Questions at a Basic Helix: Mutating an Antibody Against a Putative Pre-16S rRNA Nuclease

How does an antibody hold a surface crowded with positive charge? The target is the putative pre-16S rRNA nuclease from Piscirickettsia. The site centres on a helix carrying Arg80, Lys81, Arg85 and Arg89, with Tyr77 among them and a loop, Arg38 to Ile41, alongside. A binder needs acids for the charges, but also side chains that suit the greasy and aromatic patches between them. Every structure and every effect on binding described here is computed by a structure prediction model, not measured.

The target's sequence: MAREQIVLGFDFGMKRLGVAVGQTLLQSANPLAALKTRDGIPAWDEIAKLITEWQPNYLIVGRPLHMNGQMIDPISYAARKFANRLHERFKLPVIQVDERLSSIEAKSRLQRQDQLDSMAAVVIIETWLHEQDQGQSDGE

The starting antibody, heavy then light variable domain: VH: DVQLKQSGSSLVQPSQSLSVTCTVSGFVQTEYEVHWVRQSPGKGLEWLGVIQDDGTKTYNAAFISRLSITKDNSKSQVFFKMNSLQARDTAIYYCARLDPVLFDDEREIYWGQGTSVTVSS VL: DIQVTQTPSSLSASLGGKVTITCKTSQDIEDPIAWYQHKPGKGPRLLIHYASRLQPGIPSRFSGSGSGRDYSFSISNLEPEDIATYYCLQDAYSETFGGGTKLEIK

This is the structural model for those sequences.
Amino acid sequence: MAREQIVLGFDFGMKRLGVAVGQTLLQSANPLAALKTRDGIPAWDEIAKLITEWQPNYLIVGRPLHMNGQMIDPISYAARKFANRLHERFKLPVIQVDERLSSIEAKSRLQRQDQLDSMAAVVIIETWLHEQDQGQSDGE
Amino acid sequence: DVQLKQSGSSLVQPSQSLSVTCTVSGFVQTEYEVHWVRQSPGKGLEWLGVIQDDGTKTYNAAFISRLSITKDNSKSQVFFKMNSLQARDTAIYYCARLDPVLFDDEREIYWGQGTSVTVSS
Amino acid sequence: DIQVTQTPSSLSASLGGKVTITCKTSQDIEDPIAWYQHKPGKGPRLLIHYASRLQPGIPSRFSGSGSGRDYSFSISNLEPEDIATYYCLQDAYSETFGGGTKLEIK
Repeated sequence: MAREQIVLGFDFGMKRLGVAVGQTLLQSANPLAALKTRDGIPAWDEIAKLITEWQPNYLIVGRPLHMNGQMIDPISYAARKFANRLHERFKLPVIQVDERLSSIEAKSRLQRQDQLDSMAAVVIIETWLHEQDQGQSDGE
Repeated sequence: DVQLKQSGSSLVQPSQSLSVTCTVSGFVQTEYEVHWVRQSPGKGLEWLGVIQDDGTKTYNAAFISRLSITKDNSKSQVFFKMNSLQARDTAIYYCARLDPVLFDDEREIYWGQGTSVTVSS
Repeated sequence: DIQVTQTPSSLSASLGGKVTITCKTSQDIEDPIAWYQHKPGKGPRLLIHYASRLQPGIPSRFSGSGSGRDYSFSISNLEPEDIATYYCLQDAYSETFGGGTKLEIK
């Protein structure tokens, strides 16, 4: 029987941090209010509030790449450092997920909304959920 | 006992290229990144760039036009290349392996022995 | 990018004494500062990470503190082996070394 797990997902940006919450039993993710990032420096107190509120089991961070798989300097490196800082500060497992399609997918879902960053975080969580479900579906 | 072995010291003529190979051996953990740092007379330590475990690389903006970092995971080797060397590039070049942060916040970093590079006319 | 100003550039102190080195960053980085010791002929040695966290095996006479834009590093009970150049490294979203502090013991 699979255990229910709560995750927080992040779409790291130099100016804003997209945020979403996901659940493994529901196989779903929902956007949360994006947070401010001061030229690459996240609002750590606000992130701590989210972690206290949601009590997540895992943290998920998008890995931004060009469609050809090359790094998007400097944001790709900054996102990896953000993931490391999440682990250092909160002692939670942090997983990075390829987000090459997440912005395109998030945009196609948003018709009149301007919260692209948090919808990208939703897609990041959904990508992770799909990878876990594929592993469980394969069984042995 | 992780070890980083760098290719040997070199004498380079102005405008030529520097190539340094960093070979990682010992207990194998596949999730690490390799940084390049140099120590020059009078300027001290300068961070040059990094290559991450997935091949993603970031360069110091001051060197980005001259720098190329690549790797071969099958041989546990990282390749550093810098073009158009001048006298100011005379330095000791180091590779350094940084492992992921552990649960107890201990950071593991392992340094190569250094490659002394002299640029002379 | 984040600029780092390390002061002083050199220090002279007596055995058993105490020294303090400072690093200022051009913006609030919220503590990802490391402190390195560098001796001729050897690779740099990480002493402190995340502003104040002492690396395993490093004597407790080494310490770090600070937050925001202002960080300090201190060595107490100076010993002859402490003769070295010391560097801070800001490690927020990029990497920048301070200019270094050459420590001599008189």

H: and L: mark the binder's heavy and light chains, each numbered sequentially; residues without a prefix belong to the target. Each round mutates the working design, the best so far.

What happens when the second heavy-chain binding loop (CDR-H2) takes alanine in place of H:Asp54, phenylalanine in place of H:Lys57 and tryptophan in place of H:Thr58? H:Asp54 forms a salt bridge with Arg63, H:Lys57 only grazes Met71 and Asp73, and H:Thr58 hydrogen-bonds to Asp73 and rests against Tyr77. Together the mutations are expected to reduce affinity, so the working design stands. The model no longer places the binder with confidence, leaving no new contacts to read. Losing the acid that faces Arg63 may contribute, but the three changes cannot be separated.

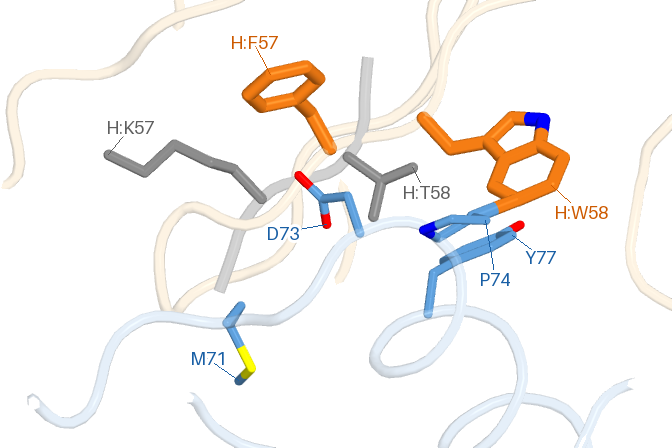
Tryptophan in place of H:Thr58 and phenylalanine in place of H:Lys57, with old side chains gray, new ones orange and the target's Met71, Asp73, Pro74 and Tyr77 blue. Here and below, any dashes link polar atoms that lie close in one sampled model; the text counts only contacts that most of the models share.

Next, lysine replaces H:Phe103 and glycine replaces H:Arg107, both in CDR-H3, while methionine replaces L:Tyr93 in CDR-L3. H:Phe103 lies against His87, H:Arg107 pairs with Glu88 but sits near like-charged Arg85, and L:Tyr93 covers Met14, Gly40, Ile41 and Ala78. Does affinity change? It is expected to stay about the same, and the mutations are not adopted. The two heavy-chain replacements make no steady contact, while L:Met93 still covers much of the same patch, probably because it too is large and nonpolar.

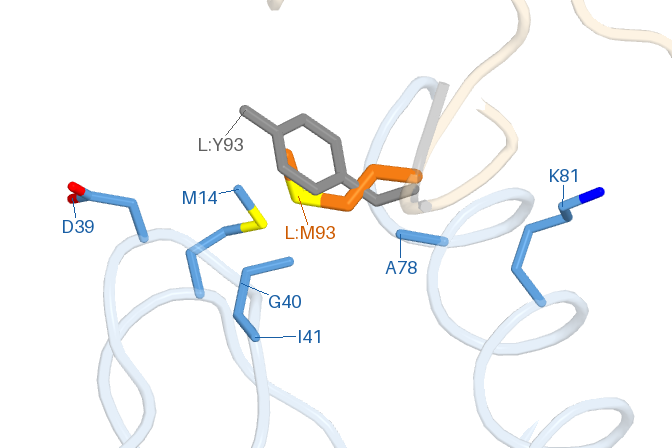
Methionine in place of L:Tyr93, with the target's Met14, Asp39, Gly40, Ile41, Ala78 and Lys81.

Consider H:Phe103 alone, still against His87: what does glutamate in its place do? This mutation is expected to enhance affinity, and it joins the working design. H:Glu103 merely brushes His87, so direct contact does not explain the gain; a negative charge may simply suit this basic surface better. Elsewhere, H:Lys57 gains a backbone-to-backbone hydrogen bond with Asp73.

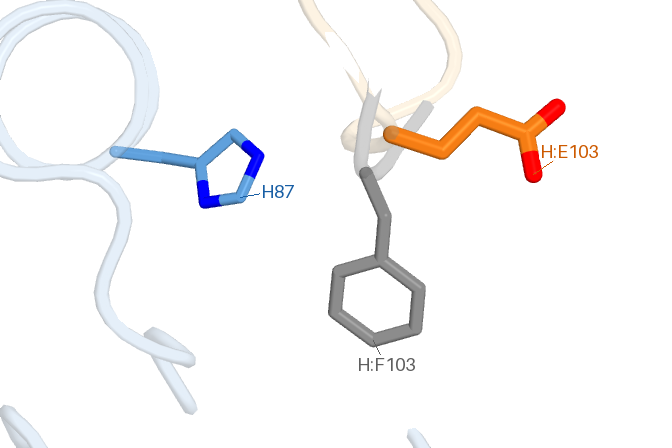
Glutamate in place of H:Phe103, the old binder laid onto the new pose, with the target's His87.

Now isoleucine replaces H:Val50 and glutamate replaces H:Gly55 in CDR-H2, and asparagine replaces L:Glu30 in CDR-L1. H:Val50 rests on Tyr77 and H:Gly55 skims Gly69. L:Glu30 forms salt bridges with Arg38 and Arg89, lies against Trp44, and hydrogen-bonds to Arg89 through its backbone. Is the trio an improvement? Far from it: it is expected to reduce affinity greatly, and it is dropped. H:Ile50 keeps Tyr77, and H:Glu55 only skims Gln70. L:Asn30 keeps Trp44 and the backbone bond but has no charge for the arginines, a likely part of the loss.

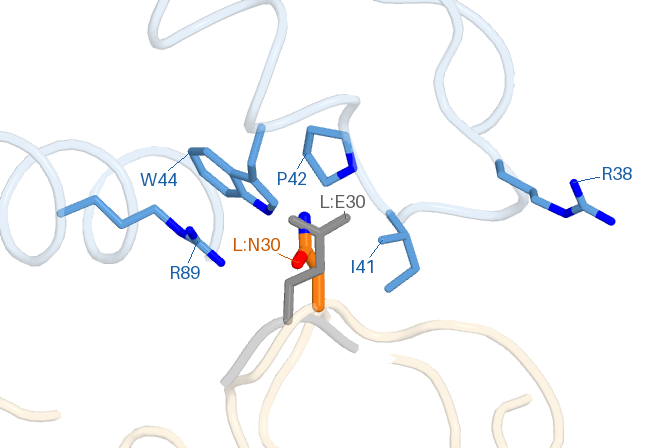
Asparagine in place of L:Glu30, with the target's Arg38, Ile41, Pro42, Trp44 and Arg89.

Can three side chains each be trimmed slightly? Aspartate replaces H:Glu33 in CDR-H1, which pairs with Arg80; serine replaces H:Thr56 in CDR-H2, which touches Asp73; valine replaces L:Ile29 in CDR-L1, which covers Ile41. The combination is expected to reduce affinity, so nothing is carried forward. H:Asp33 keeps its salt bridge, but H:Ser56 just reaches Ser76 and L:Val29 has only a light touch on Ile41. Smaller side chains probably fill these spots less well, though no single one can be blamed.

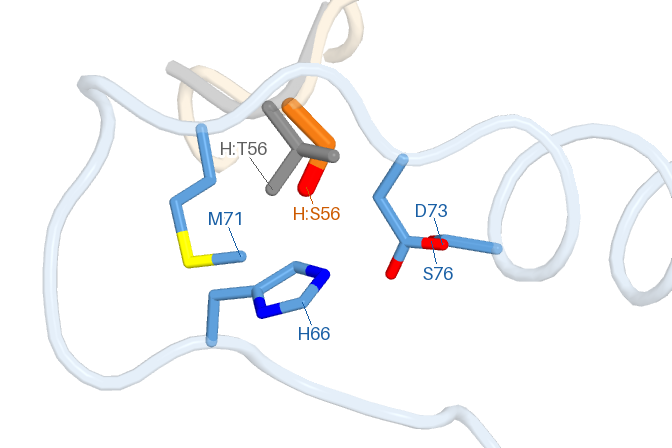
Serine in place of H:Thr56, with the target's His66, Met71, Asp73 and Ser76.

What if serine replaces H:Thr56 again, now with aspartate in place of L:Glu30 and alanine in place of L:Asp91? H:Thr56 touches Asp73, L:Glu30 pairs with Arg38 and Arg89, and L:Asp91, in CDR-L3, forms salt bridges with Lys81 and Arg85. This set, too, is expected to reduce affinity and is rejected. H:Ser56 hydrogen-bonds to Arg63, and L:Asp30 keeps the Arg89 salt bridge but not the one with Arg38. L:Ala91 retains only a backbone hydrogen bond, to Lys81; losing its carboxylate is a plausible cost.

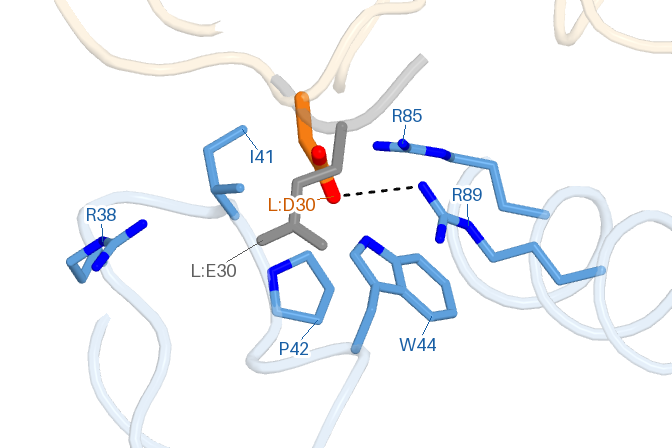
Aspartate in place of L:Glu30, with the target's Arg38, Ile41, Pro42, Trp44, Arg85 and Arg89.

Suppose the light chain takes tryptophan in place of L:Tyr50, asparagine in place of L:Asp91 and arginine in place of L:Tyr93. L:Tyr50, in CDR-L2, lies on Arg85, Glu88 and Arg89 and hydrogen-bonds to Arg89; L:Asp91 pairs with Lys81 and Arg85; L:Tyr93 covers Met14, Gly40, Ile41 and Ala78. Which way does affinity go? Down, by expectation, and the working design is unchanged. L:Trp50 keeps its neighbours but not the hydrogen bond, L:Asn91 loses both salt bridges, and L:Arg93 finds a new one with Asp39. That new pairing apparently does not repay the charge lost at L:91, although the mutations are not isolated.

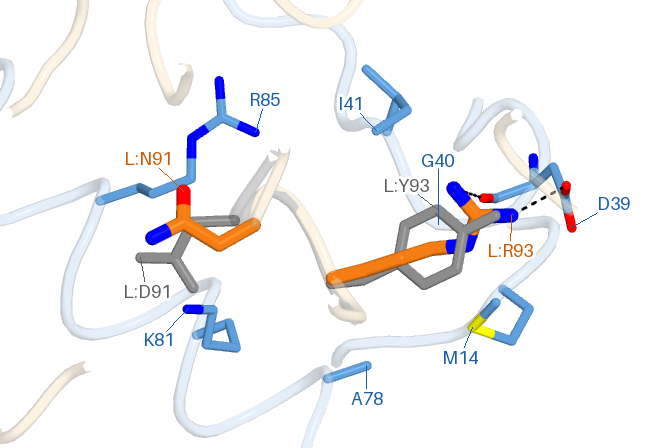
Arginine in place of L:Tyr93 and asparagine in place of L:Asp91, with the target's Met14, Asp39, Gly40, Ile41, Ala78, Lys81 and Arg85.

How does CDR-H2 respond to asparagine in place of H:Asp54, isoleucine in place of H:Gly55 and alanine in place of H:Thr56? In the current pose the first two only skim Gly69, and H:Thr56 touches Asp73. The mutations are expected to reduce affinity and are discarded. H:Asn54 has no steady contact, H:Ile55 reaches Gln70 and H:Ala56 reaches Met71. The backbone bond between H:Lys57 and Asp73 disappears, so the loop has perhaps settled less favourably.

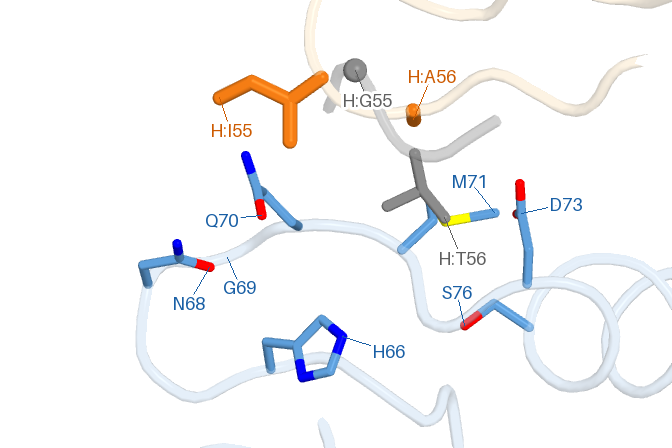
Alanine in place of H:Thr56 and isoleucine in place of H:Gly55, with the target's His66, Asn68, Gly69, Gln70, Met71, Asp73 and Ser76.

Arginine now replaces H:Gly55, which skims Gly69; tyrosine replaces H:Asp105 in CDR-H3, which pairs with Lys91; and phenylalanine replaces L:Tyr50, which lies on Arg85, Glu88 and Arg89 and hydrogen-bonds to Arg89. Does the exchange pay? Affinity is expected to be about the same, and the mutations are left out. H:Arg55 finds no steady partner, H:Tyr105 spreads over His87, Glu88 and Lys91, and L:Phe50 keeps both arginines without the hydrogen bond. Broad aromatic contact may offset the lost polar links.

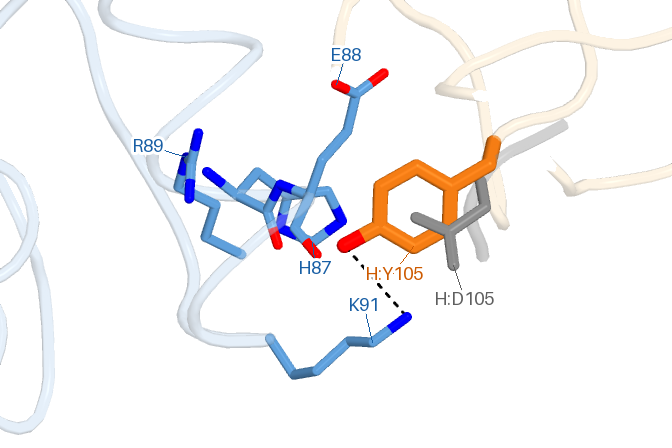
Tyrosine in place of H:Asp105, with the target's His87, Glu88, Arg89 and Lys91.

What does tryptophan do in place of L:Asp91, with nothing else altered? The aspartate holds Lys81 and Arg85 by salt bridges and Arg85 by a backbone hydrogen bond. The single mutation is expected to reduce affinity, and the aspartate is kept. L:Trp91 lies on Arg85 and bonds to Lys81 through its backbone, but a neutral ring cannot replace the acid's charge, the likeliest reason for the loss.

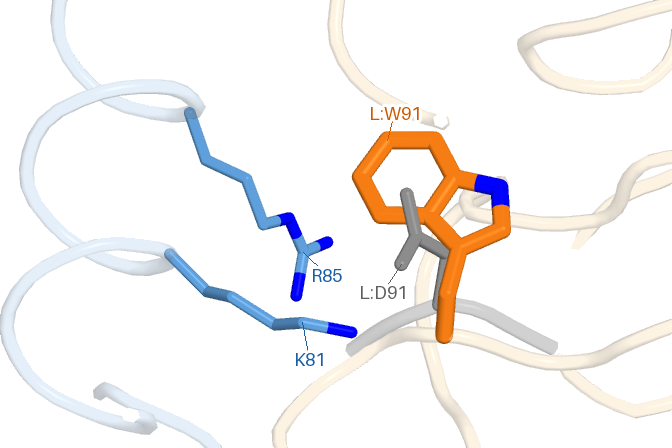
Tryptophan in place of L:Asp91, with the target's Lys81 and Arg85.

Can a residue without steady contact matter? Leucine replaces H:Glu31 in CDR-H1, which is such a residue. It is expected to reduce affinity, so the glutamate remains. H:Leu31 touches nothing steadily either, and contacts in CDR-H2 rearrange. The direct contacts do not explain the result; losing a negative charge near a basic surface is one possibility.

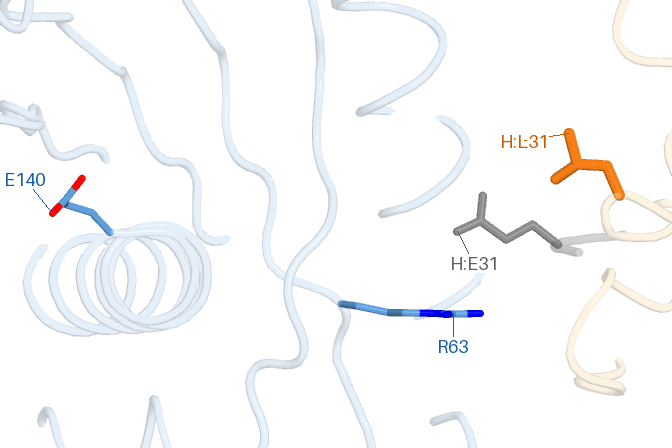
Leucine in place of H:Glu31, with the target's Arg63 and Glu140.

Next come leucine in place of H:Gln52 in CDR-H2, arginine in place of H:Asp104 in CDR-H3 and leucine in place of L:Ala92 in CDR-L3. H:Gln52 lightly meets Ser76, Tyr77 and Arg80, H:Asp104 has no steady contact, and L:Ala92 only nears Ile41, Lys81 and Arg85. Where does this lead? The set is expected to enhance affinity and enters the working design. H:Leu52 settles on Tyr77 and Arg80, L:Leu92 covers Gly40 and Ile41, and H:Arg104 stays free. The larger nonpolar side chains probably help, though their shares are unknown.

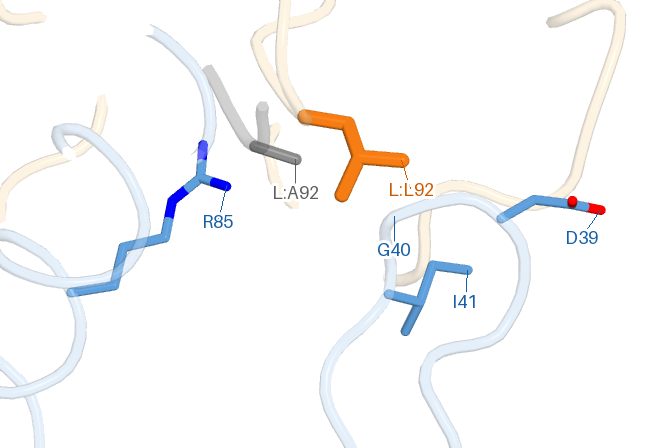
Leucine in place of L:Ala92, with the target's Asp39, Gly40, Ile41 and Arg85.

Now serine replaces H:Thr56, which touches Ser76; alanine replaces L:Asp91, which pairs with Lys81 and Arg85; and glutamate replaces L:Tyr93, which covers Met14 and Gly40. Does the new background tolerate them? No: they are expected to reduce affinity greatly, and none is kept. H:Ser56 moves to Met71, L:Ala91 has only a backbone bond to Lys81, and L:Glu93 makes just marginal contacts. Losing both an acid and a broad aromatic ring is a reasonable joint explanation.

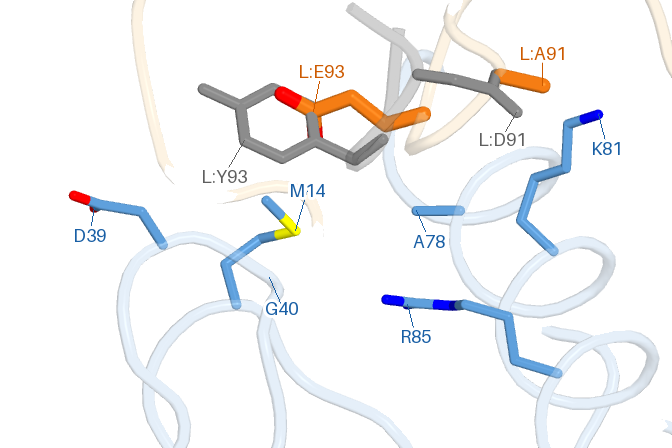
Glutamate in place of L:Tyr93 and alanine in place of L:Asp91, with the target's Met14, Asp39, Gly40, Ala78, Lys81 and Arg85.

If smaller residues have been tried at H:Thr56, what of a much larger one, tryptophan, on its own? The threonine touches Ser76. The mutation is expected to reduce affinity, and the threonine stays. H:Trp56 gains Met71 and Tyr77, yet salt bridges from H:Asp53 to Arg80 and from L:Asp91 to Arg85 vanish. Its bulk probably disturbs the surrounding fit.

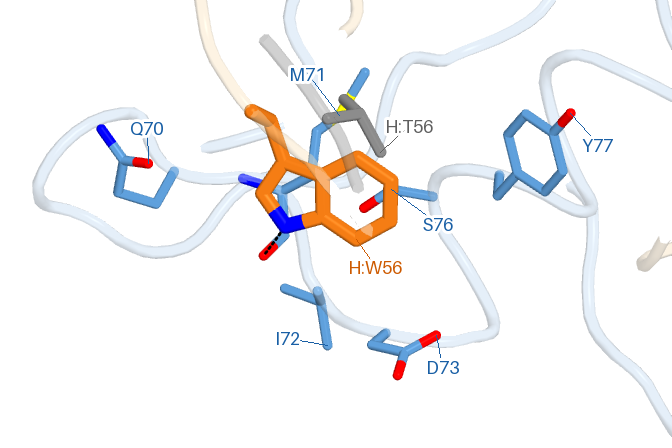
Tryptophan in place of H:Thr56, with the target's Gln70, Met71, Ile72, Asp73, Ser76 and Tyr77.

Three conservative mutations follow: aspartate in place of H:Glu106 in CDR-H3, and aspartate in place of L:Glu30 and leucine in place of L:Ile33 in CDR-L1. Only L:Glu30 has steady contacts, a salt bridge with Arg38 and the side of Ile41. Are such small changes felt? They are expected to enhance affinity, and all three are adopted. L:Asp30 keeps Ile41 but not the salt bridge; the other two remain without steady contact. H:Leu52 and H:Thr58 gain Met71, and H:Val101 gains Asn84. A slightly better overall fit is possible, but the contacts do not show which mutation brings it.

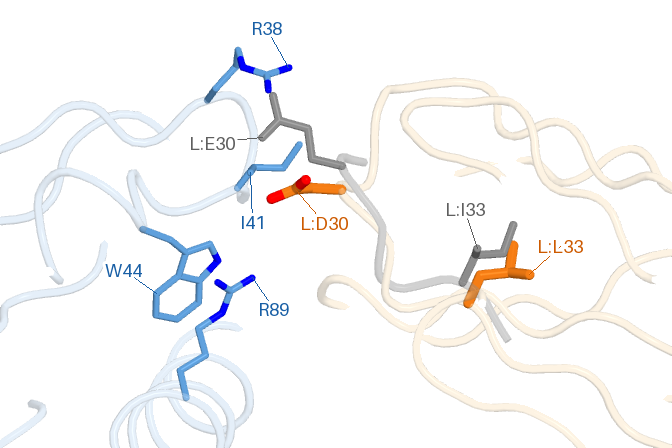
Aspartate in place of L:Glu30 and leucine in place of L:Ile33, with the target's Arg38, Ile41, Trp44 and Arg89.

What does proline do in place of L:Ser94, in CDR-L3, which lightly meets Tyr77 and Lys81? Alone, it is expected to reduce affinity greatly, and the serine stays. L:Pro94 has no steady contact, the whole pose shifts, and H:Thr58 loses its hydrogen bond to Asp73. Proline's rigid ring probably forces the loop out of a shape it needs.

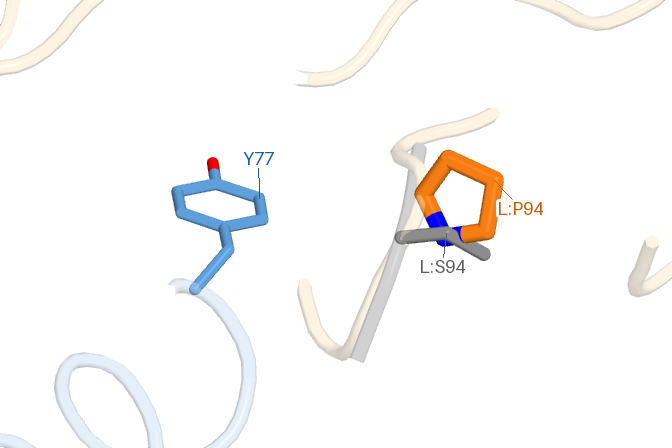
Proline in place of L:Ser94, with the target's Tyr77.

Finally, does H:Arg104, in CDR-H3 and free of steady contact, matter? Threonine replaces it, and affinity is expected to be about the same; the arginine is retained. H:Thr104 is equally free, and only the contact between H:Val101 and Asn84 is lost. A side chain that meets nothing is plausibly easy to exchange.

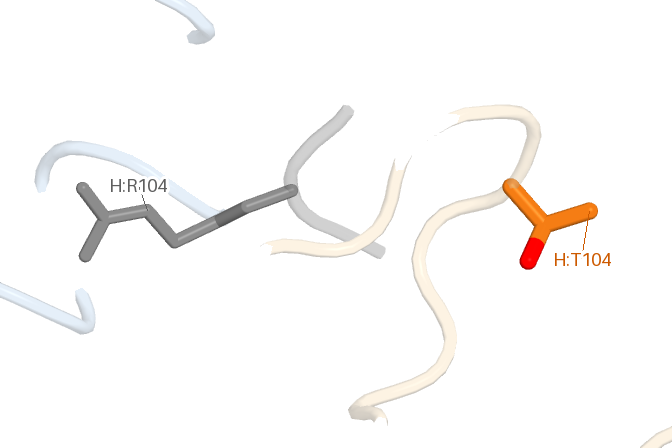
Threonine in place of H:Arg104, the old binder laid onto the new pose, with no target residue close enough to be drawn.

The best design is therefore the one carrying H:Leu52, H:Glu103, H:Arg104, H:Asp106, L:Asp30, L:Leu33 and L:Leu92. Compared with the start, it is expected to enhance affinity greatly.

The final antibody, heavy then light variable domain: VH: DVQLKQSGSSLVQPSQSLSVTCTVSGFVQTEYEVHWVRQSPGKGLEWLGVILDDGTKTYNAAFISRLSITKDNSKSQVFFKMNSLQARDTAIYYCARLDPVLERDDREIYWGQGTSVTVSS VL: DIQVTQTPSSLSASLGGKVTITCKTSQDIDDPLAWYQHKPGKGPRLLIHYASRLQPGIPSRFSGSGSGRDYSFSISNLEPEDIATYYCLQDLYSETFGGGTKLEIK

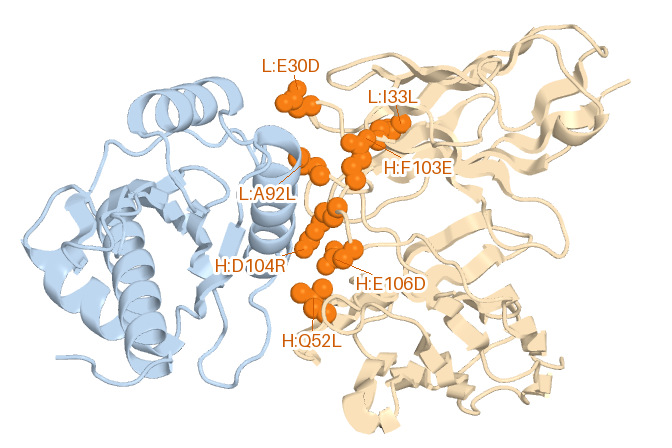
The whole final complex, target pale blue and binder pale orange, with the side chains that differ from the start as orange spheres.

What does this target want from a binder? Above all, the predictions favor acids facing its basic residues. L:Asp91 is the clearest case: tryptophan alone is unfavourable there, and alanine and asparagine appear only in losing sets. H:Glu33 and H:Asp53 meet Arg80, and H:Asp54 meets Arg63. At L:30 an acid looks preferable to asparagine, but aspartate appears in both a losing and a winning set, so the best length stays open. Negative charge also seems welcome at H:31 and H:103, even without strong contact.

Between the charges, the predictions favor nonpolar side chains: leucine at H:52 over Tyr77, Arg80 and Met71, and leucine at L:92 over Gly40 and Ile41, both from one winning set. L:93 appears to want a broad, uncharged side chain; tyrosine serves, methionine may, and arginine and glutamate occur only in losing sets. H:56 favors threonine over tryptophan, and probably over serine or alanine. Proline at L:94 is best avoided, while H:104 looks free to vary.